Q: The target is a peptidylprolyl isomerase from Chitinophagaceae: MLVANNTIVSLRYVMKNDAGEIMEDNTNTAPYNYLHGSGNLMPALEDAMTGLSKGEAKTFSIADKLLNGIFHFDVIIDDVRPASAKEIASGFPAKKITTDDCGTDCCC

The starting nanobody, numbered sequentially, is: QVQLVESGGALVQPGGSLRLSCAASGFSISFARLRWYRQAPGKEREWVAGMRSVPREPSYEDSVKGRFTISRDDARNTVYLQMNSLKPEDTAVYYCNVGYGRDYWGQGTQVTVSS

Backbone model:
């Protein structure tokens, strides 16, 4: 499955400014899940990731007007799945099925 | 049952500080774009500060840069706006805006900067 509008994407990334300083890095935490095409991310970032598949990595640079600068991204697509109708309507990923936390039969 | 509740608006003197809070319920802010807007009497509502879901680096309207700081506490599901060095021109109703497929707005909190 490819990253496209109405998919839930699991993203790991490092973001650097033009001086090479790391501004954000989520590679040491759980992947960040988002609804592709929701408008919640930097638009050029969504564009650059469109068409990637699970396990792919990409490096690219984005000039952004809101942040007034050029930013360098290293991204890894950990997973891509279809969004549910509920997720599309809400604009954000449902909590993973592991909101049951322990898989089958667990509390929460 | 999405609910946004702003608080922290007050009357303060020029040069003073306030921290606005926006407590969200019914959803997690960790996935949303976060924004603060303000509306002064007789003016259009204007964007003040924002933070995307990715990247989360904050952005600011030019007149508030260096004075205002947007932040988030995902564990408390709350958005903040720290306002320092307040000026009479900052007098407005401040609105929290959270977007995740749709825009949700709080009812606003009044900030008045006056001697």
């Amino acid at each position: 499955m490819l990253v496209a509008n109405n998919t839930i994407v699991s993203l790991r990334y490092v973001m650097k400014n033009d001086a090479g300083e790391i501004m954000e890095d989520n590679t040491n935490t759980a992947p960040y899940n988002y609804l592709h095409g929701s408008g919640n991310l930097m638009p050029a970032l969504e564009d650059a990731m469109t068409g990637l598949s699970k396990g792919e990595a990409k490096t690219f640079s984005i000039a952004d007007k809101l942040l007034n600068g050029i930013f360098h991204f290293d991204v890894i697509i950990d997973d891509v799945r279809p969004a549910s109708a509920k997720e599309i309507a809400s604009g954000f990923p449902a909590k993973k099925i592991t909101t049951d936390d322990c898989g089958t039969d667990c509390c929460c | 049952q999405v609910q946004l509740v702003e608080s922290g608006g007050a009357l303060v003197q020029p040069g003073g500080s306030l921290r606005l809070s926006c407590a969200a319920s019914g959803f997690s802010i960790s996935f949303a774009r976060l924004r603060w807007y303000r509306q002064a009497p007789g003016k259009e509502r204007e964007w003040v500060a924002g933070m995307r879901s990715v990247p989360r680096e904050p952005s600011y309207e030019d007149s508030v840069k260096g004075r205002f700081t947007i932040s988030r506490d995902d564990a408390r599901n709350t958005v903040y706006l720290q306002m320092n060095s307040l000026k009479p021109e900052d007098t407005a109703v401040y609105y929290c805006n959270v977007g995740y497929g749709r825009d949700y707005w709080g009812q606003g909190t009044q900030v008045t900067v006056s001697s």

Every structure and binding outcome here is computed, not measured.

Is R52Y, in CDR2, bad news for predicted binding?

A: No, predicted binding rises sharply. The binder's Arg52 lay against the target's Met42 and Leu66 and formed a salt bridge with Asp64. Tyrosine keeps Met42 and trades the others for Leu41 and Pro43, a greasy patch that probably suits a ring better than a charge. This becomes the parent sequence.

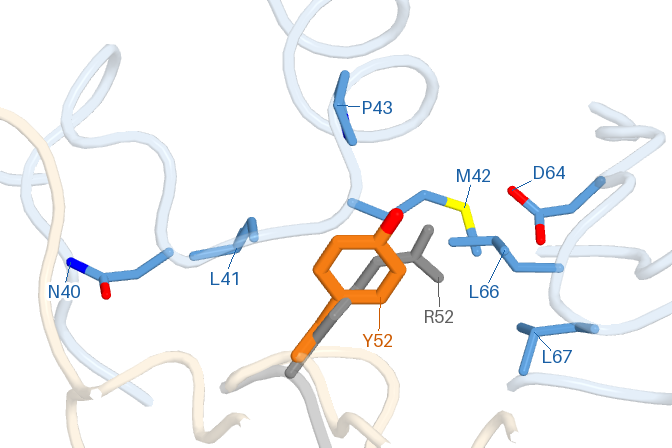
R52Y beside target Leu41, Met42, Pro43 and Asp64, with the old side chain gray, the new one orange and target residues blue. Here and below, any dashes link polar atoms that lie close in one sampled model; some don't hold up in repeat predictions, and the text doesn't count them.

Q: Is Y52W/E57Q likely to strengthen binding?

A: Yes, predicted binding improves, and both swaps are kept. Tryptophan covers the same patch as tyrosine. Further along CDR2, Glu57 sat near the target's like-charged Glu24; glutamine adds a hydrogen bond to it and reaches Met15. Relieving that repulsion may help, though neither swap is tested alone.

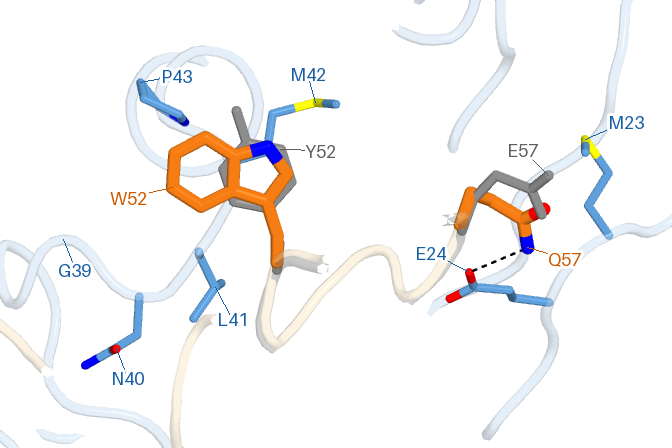
Y52W/E57Q with target Glu24, Leu41, Met42 and Pro43.

Q: Which way does W52Q/S53Y shift predicted affinity?

A: Steeply downward, and no reliable bound arrangement emerges. The swaps remove the ring over the target's Leu41, Met42 and Pro43 and put a bulky side chain where little Ser53 hydrogen-bonded to its Tyr32 and Asn40. Either could be responsible.

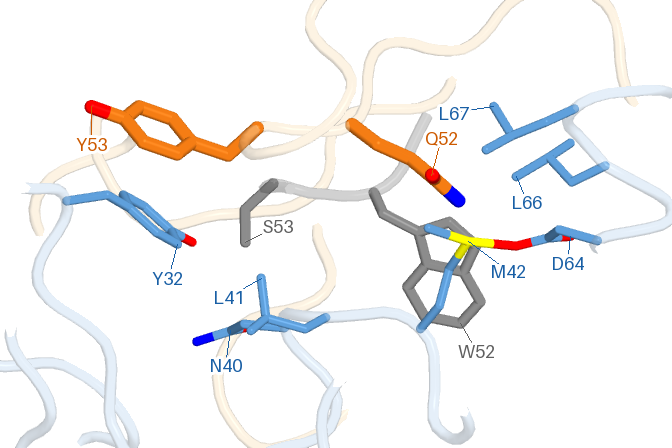
W52Q/S53Y with target Tyr32, Asn40, Leu41 and Met42.

Q: Could P55F, in CDR2, boost binding?

A: No, predicted binding falls heavily. Pro55 nestles against the target's Met15, Met42 and Phe73. With phenylalanine the binder docks differently, setting the ring among Leu11, Tyr13, Tyr32, Tyr34 and Leu41. The original niche may be too tight, or the loop may need proline's rigidity.

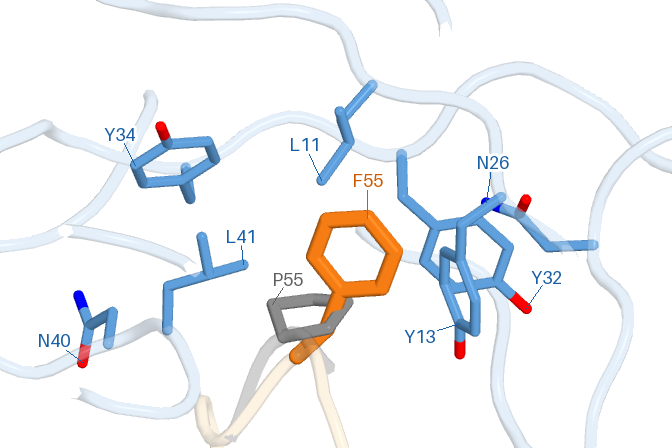
P55F near target Leu11, Tyr13, Tyr32 and Tyr34, with the old binder laid onto the new pose.

Q: Is W52V bad news for binding?

A: Yes, predicted binding suffers badly, with no dependable docking. Valine is hydrophobic but probably too short to replace tryptophan across the target's Leu41, Met42 and Pro43.

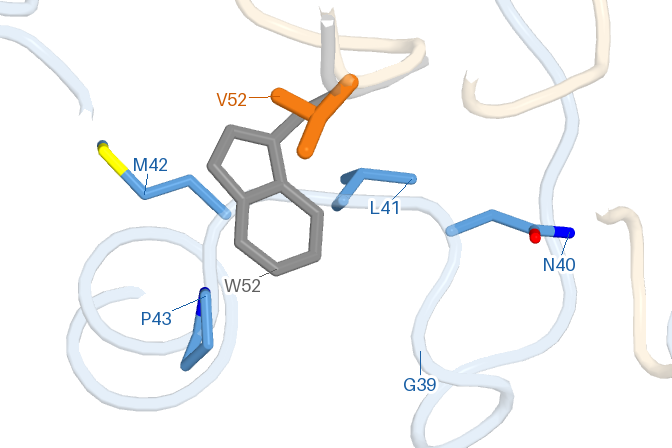
W52V with target Leu41, Met42 and Pro43.

Q: Is P55F/Y100R likely to strengthen binding?

A: No, it is predicted to weaken it greatly. The binder shifts, and Phe55 again lands by the target's Tyr13 and Tyr32. In CDR3, Tyr100 touched the target's Ser38 and Gly39, whereas arginine meets Met23. P55F alone already causes a large drop, so arginine's share is unclear.

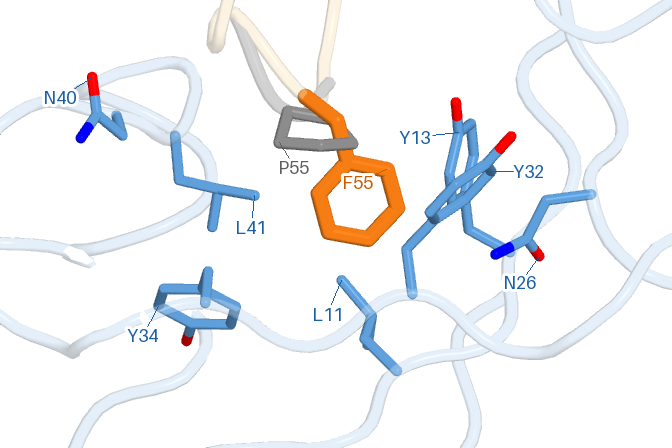
P55F near target Tyr13, Tyr32 and Leu41, with the old binder laid onto the new pose.

Q: Predict the direction in which R33L, in CDR1, moves affinity.

A: Downward; predicted affinity drops a long way. Like arginine, leucine touches the target's Asn40 and makes a backbone hydrogen bond to it. Elsewhere, the binder's framework Trp47 loses target Leu66, and its Ser53 stops packing against Asn40. These small changes hardly explain so large a fall.

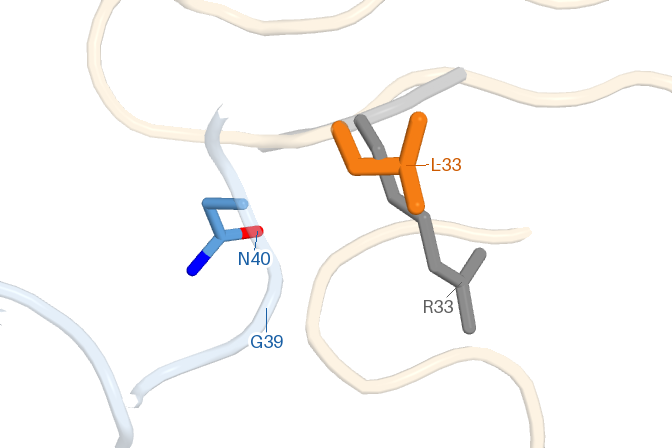
R33L with target Gly39 and Asn40.

Q: Could P55N improve binding?

A: No, it likely reduces it. The modelled binder repositions, with asparagine hydrogen-bonding to the target's Glu24 and Tyr32 instead of filling the Met15, Met42 and Phe73 niche. With a polar and an aromatic replacement both displacing the binder, proline's compact shape seems to matter.

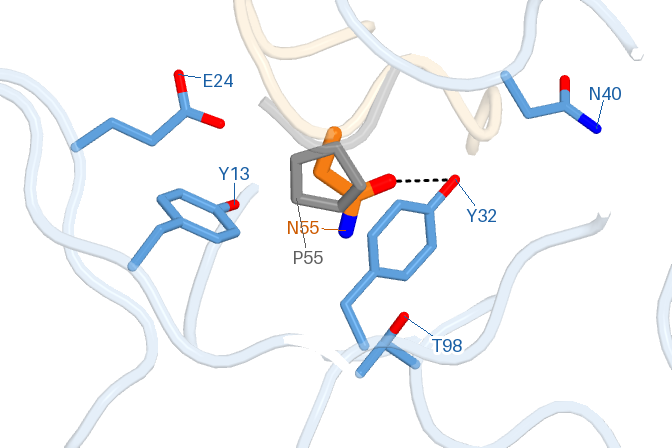
P55N near target Glu24 and Tyr32, with the old binder laid onto the new pose.

Q: Is P58Y, in CDR2, bad news?

A: Yes, predicted binding suffers. Either residue only grazes the target's Leu67, but CDR1 changes: it gains a hydrogen bond to target Gly39 while Ser30, Phe31 and Ala32 lose contacts with target Tyr32, Pro93 and Phe92, respectively. Proline may help indirectly by shaping its loop.

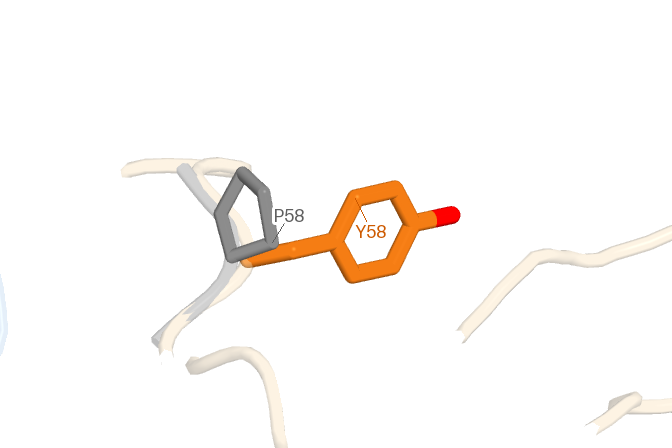
P58Y, with no target residue near enough to draw.

Q: Is F31Y/G99D likely to strengthen binding?

A: Yes, predicted binding improves, making this the parent sequence. In CDR1, Tyr31 keeps phenylalanine's contacts with the target's Phe92 and Pro93 and adds Tyr32. In CDR3, Asp99 only brushes the target, as glycine did, but nearby Gly101 gains a backbone hydrogen bond with target Ser90. The binder's Ser53 loses its bond to Tyr32. Either swap could supply the gain.

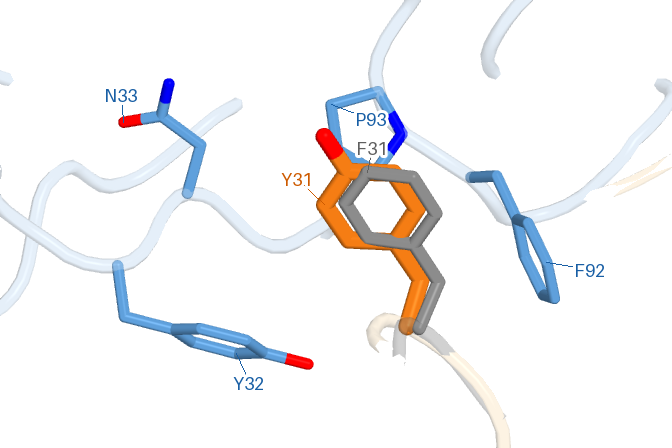
F31Y with target Tyr32, Phe92 and Pro93.

Q: Which way does S30V, in CDR1, shift affinity?

A: Neither way; predicted affinity is about unchanged, so Ser30 stays. Both residues bond to the target's Tyr32 through the backbone, which probably makes the side chain less important.

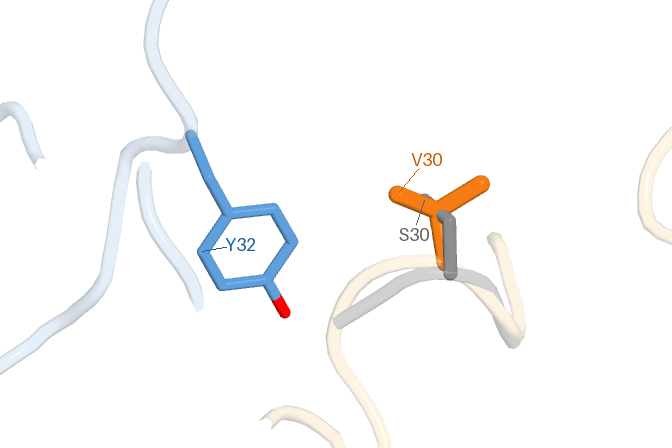
S30V with target Tyr32.

Q: Could F27I/G101A boost binding?

A: No, predicted binding drops sharply. In CDR1, Phe27 rested on the target's Phe92, while isoleucine finds no lasting partner. Ala101 touches target Ser90 but lacks glycine's backbone hydrogen bond. Both edits loosen the hold on this stretch, so the blame cannot be divided.

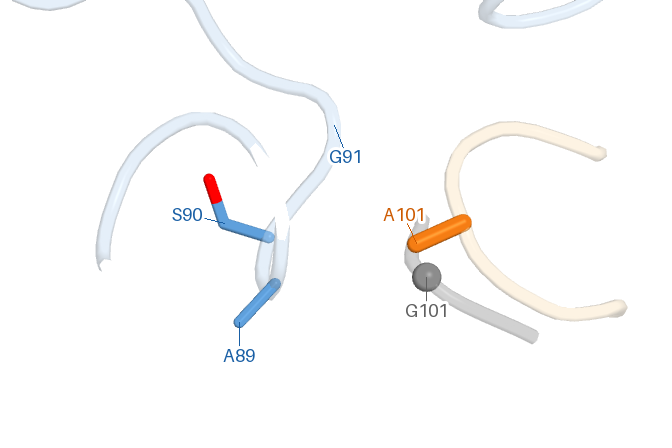
G101A with target Ala89, Ser90 and Gly91.

Q: Is S30T/V54T bad news for binding?

A: Yes, predicted binding declines. Thr30 keeps the backbone bond to target Tyr32. In CDR2, Val54 sits among the target's Tyr13, Tyr32, Leu41 and Leu45; threonine retains the backbone bond with Met42 but loses Leu45. Since position 30 tolerates valine, the likelier cause is a hydroxyl in this hydrophobic pocket.

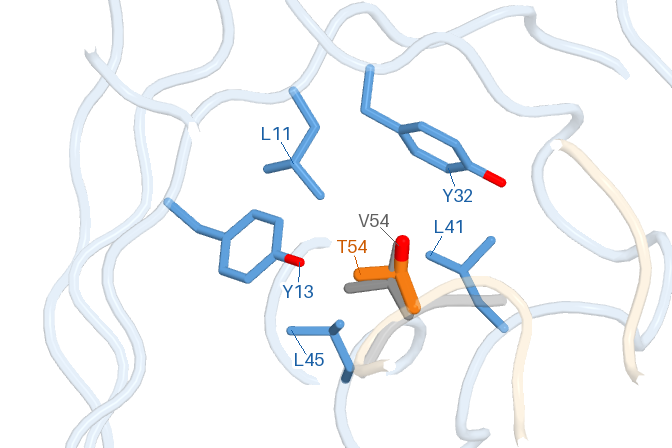
V54T with target Tyr13, Tyr32, Leu41 and Leu45.

Q: Is W52G/Q57E likely to strengthen binding?

A: No, predicted binding is far weaker, with no trustworthy placement. Glycine leaves nothing to cover the target's Leu41, Met42 and Pro43, and glutamate restores a negative charge where Gln57 bonded to Glu24. Earlier designs dock with Glu57, which points more toward the missing ring.

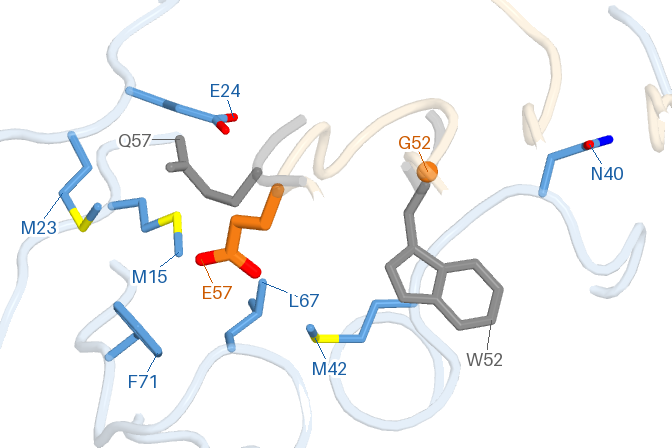
W52G/Q57E near target Met23, Glu24 and Met42, with the variant laid onto the earlier design's pose.

Q: Predict the direction in which Y31I/G101E shifts affinity.

A: Downward; predicted affinity falls steeply. Of Tyr31's target partners, isoleucine keeps Phe92 but loses Tyr32 and Pro93. Glu101 merely skims target Ala89 and Ser90, without glycine's backbone bond. Either loss could matter.

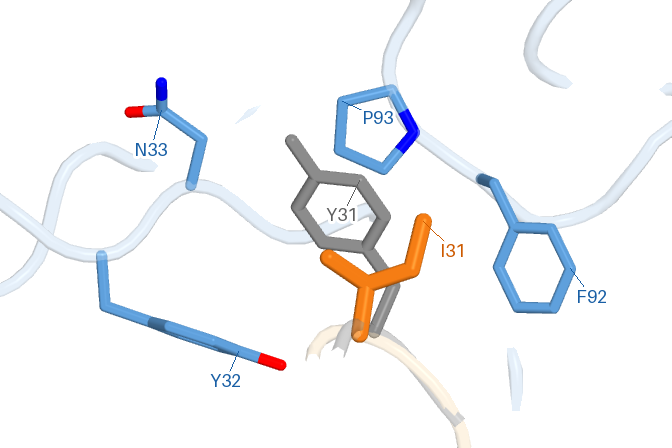
Y31I with target Tyr32, Phe92 and Pro93.

Q: Could S30G/D99G boost binding?

A: No, it likely reduces it. Gly30 still bonds to target Tyr32, and Gly99 makes a backbone bond to target Asn40, but the link between the binder's Gly101 and target Ser90 disappears. That link arrived with Asp99, so aspartate may help position CDR3, though added flexibility at 30 could also cost something.

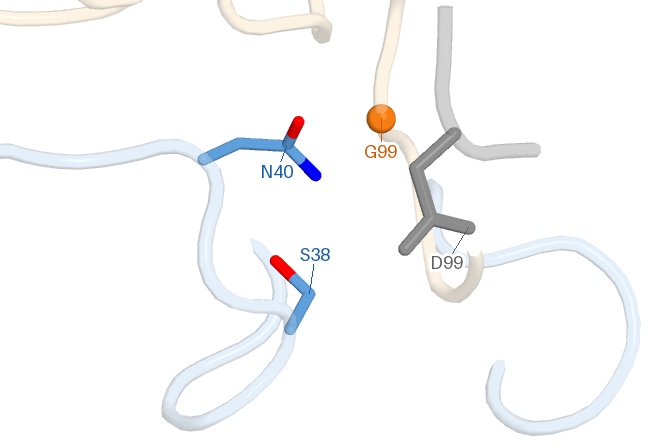
D99G with target Ser38 and Asn40.

Q: Is S30A/S53G bad news?

A: Yes, predicted binding suffers greatly. Ala30 loses the backbone bond to target Tyr32. Gly53 keeps the backbone pairing with target Asn40 but loses serine's packing and additional hydrogen bond there. New contacts from the binder's Tyr31 to target Asn33 and Asn40 apparently do not compensate, and neither swap is isolated.

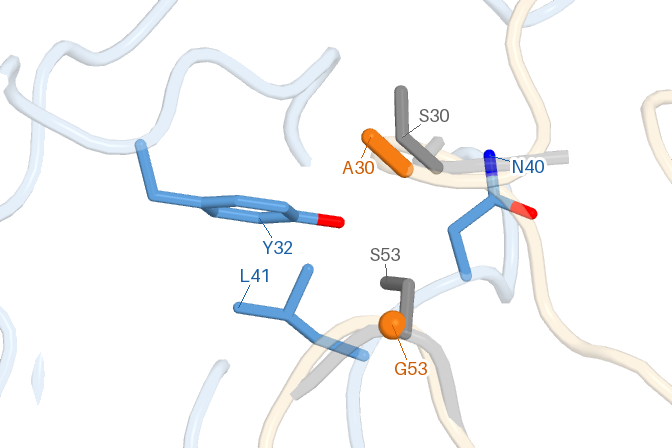
S30A/S53G with target Tyr32, Asn40 and Leu41.

Q: Is S53P/Y100F likely to strengthen binding?

A: No, it is predicted to weaken it severely. Proline, with no backbone NH or hydroxyl, touches target Asn40 but loses both of serine's hydrogen bonds, and the binder's Arg33 lets go of Asn40 too. Phe100 keeps tyrosine's contact with target Phe92 but loses Ser90. The disrupted Asn40 network is a plausible cause, though both swaps may contribute.

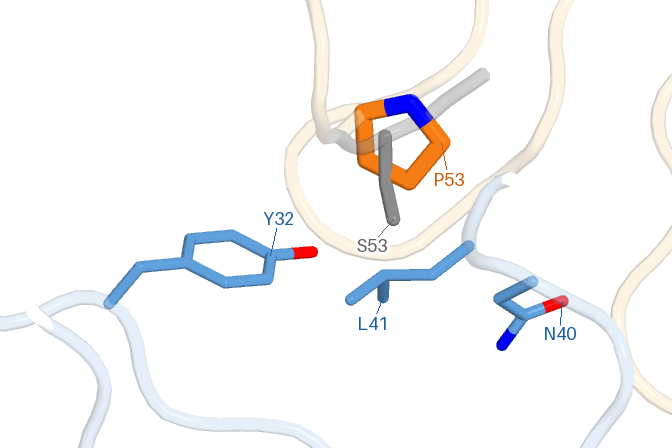
S53P with target Tyr32, Asn40 and Leu41.

Q: Which design is best overall?

A: The one carrying F31Y/R52W/E57Q/G99D, predicted to bind far better than the start, with a confidently modelled interface: QVQLVESGGALVQPGGSLRLSCAASGFSISYARLRWYRQAPGKEREWVAGMWSVPRQPSYEDSVKGRFTISRDDARNTVYLQMNSLKPEDTAVYYCNVDYGRDYWGQGTQVTVSS

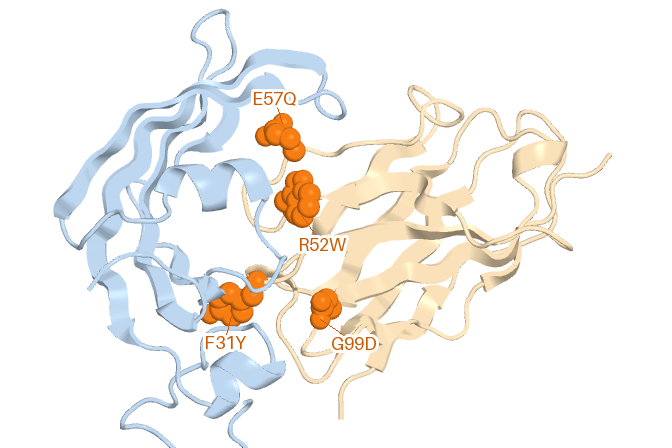
The final complex, with the target pale blue, the binder pale orange and side chains that differ from the start as orange spheres.

Q: What does this target want from a binder?

A: The predictions favor a CDR2 with a large aromatic at 52 over the target's Leu41, Met42 and Pro43, hydrophobic Val54 in the neighboring pocket, and compact Pro55 against Met15, Met42 and Phe73. They also favor keeping Arg33 beside target Asn40, and Pro58 despite its minimal contact.

Paired swaps suggest, less firmly, Ser53 for hydrogen bonds to target Asn40, neutral Gln57 beside Glu24, aromatics at 27 and 31 against Phe92, and Asp99 with Gly101 for the backbone bond to Ser90. Position 30 accepts valine.

The predictions argue against shrinking 52 or replacing either CDR2 proline and, more tentatively, against polarity at 54, negative charge at 57 or any side chain at 101.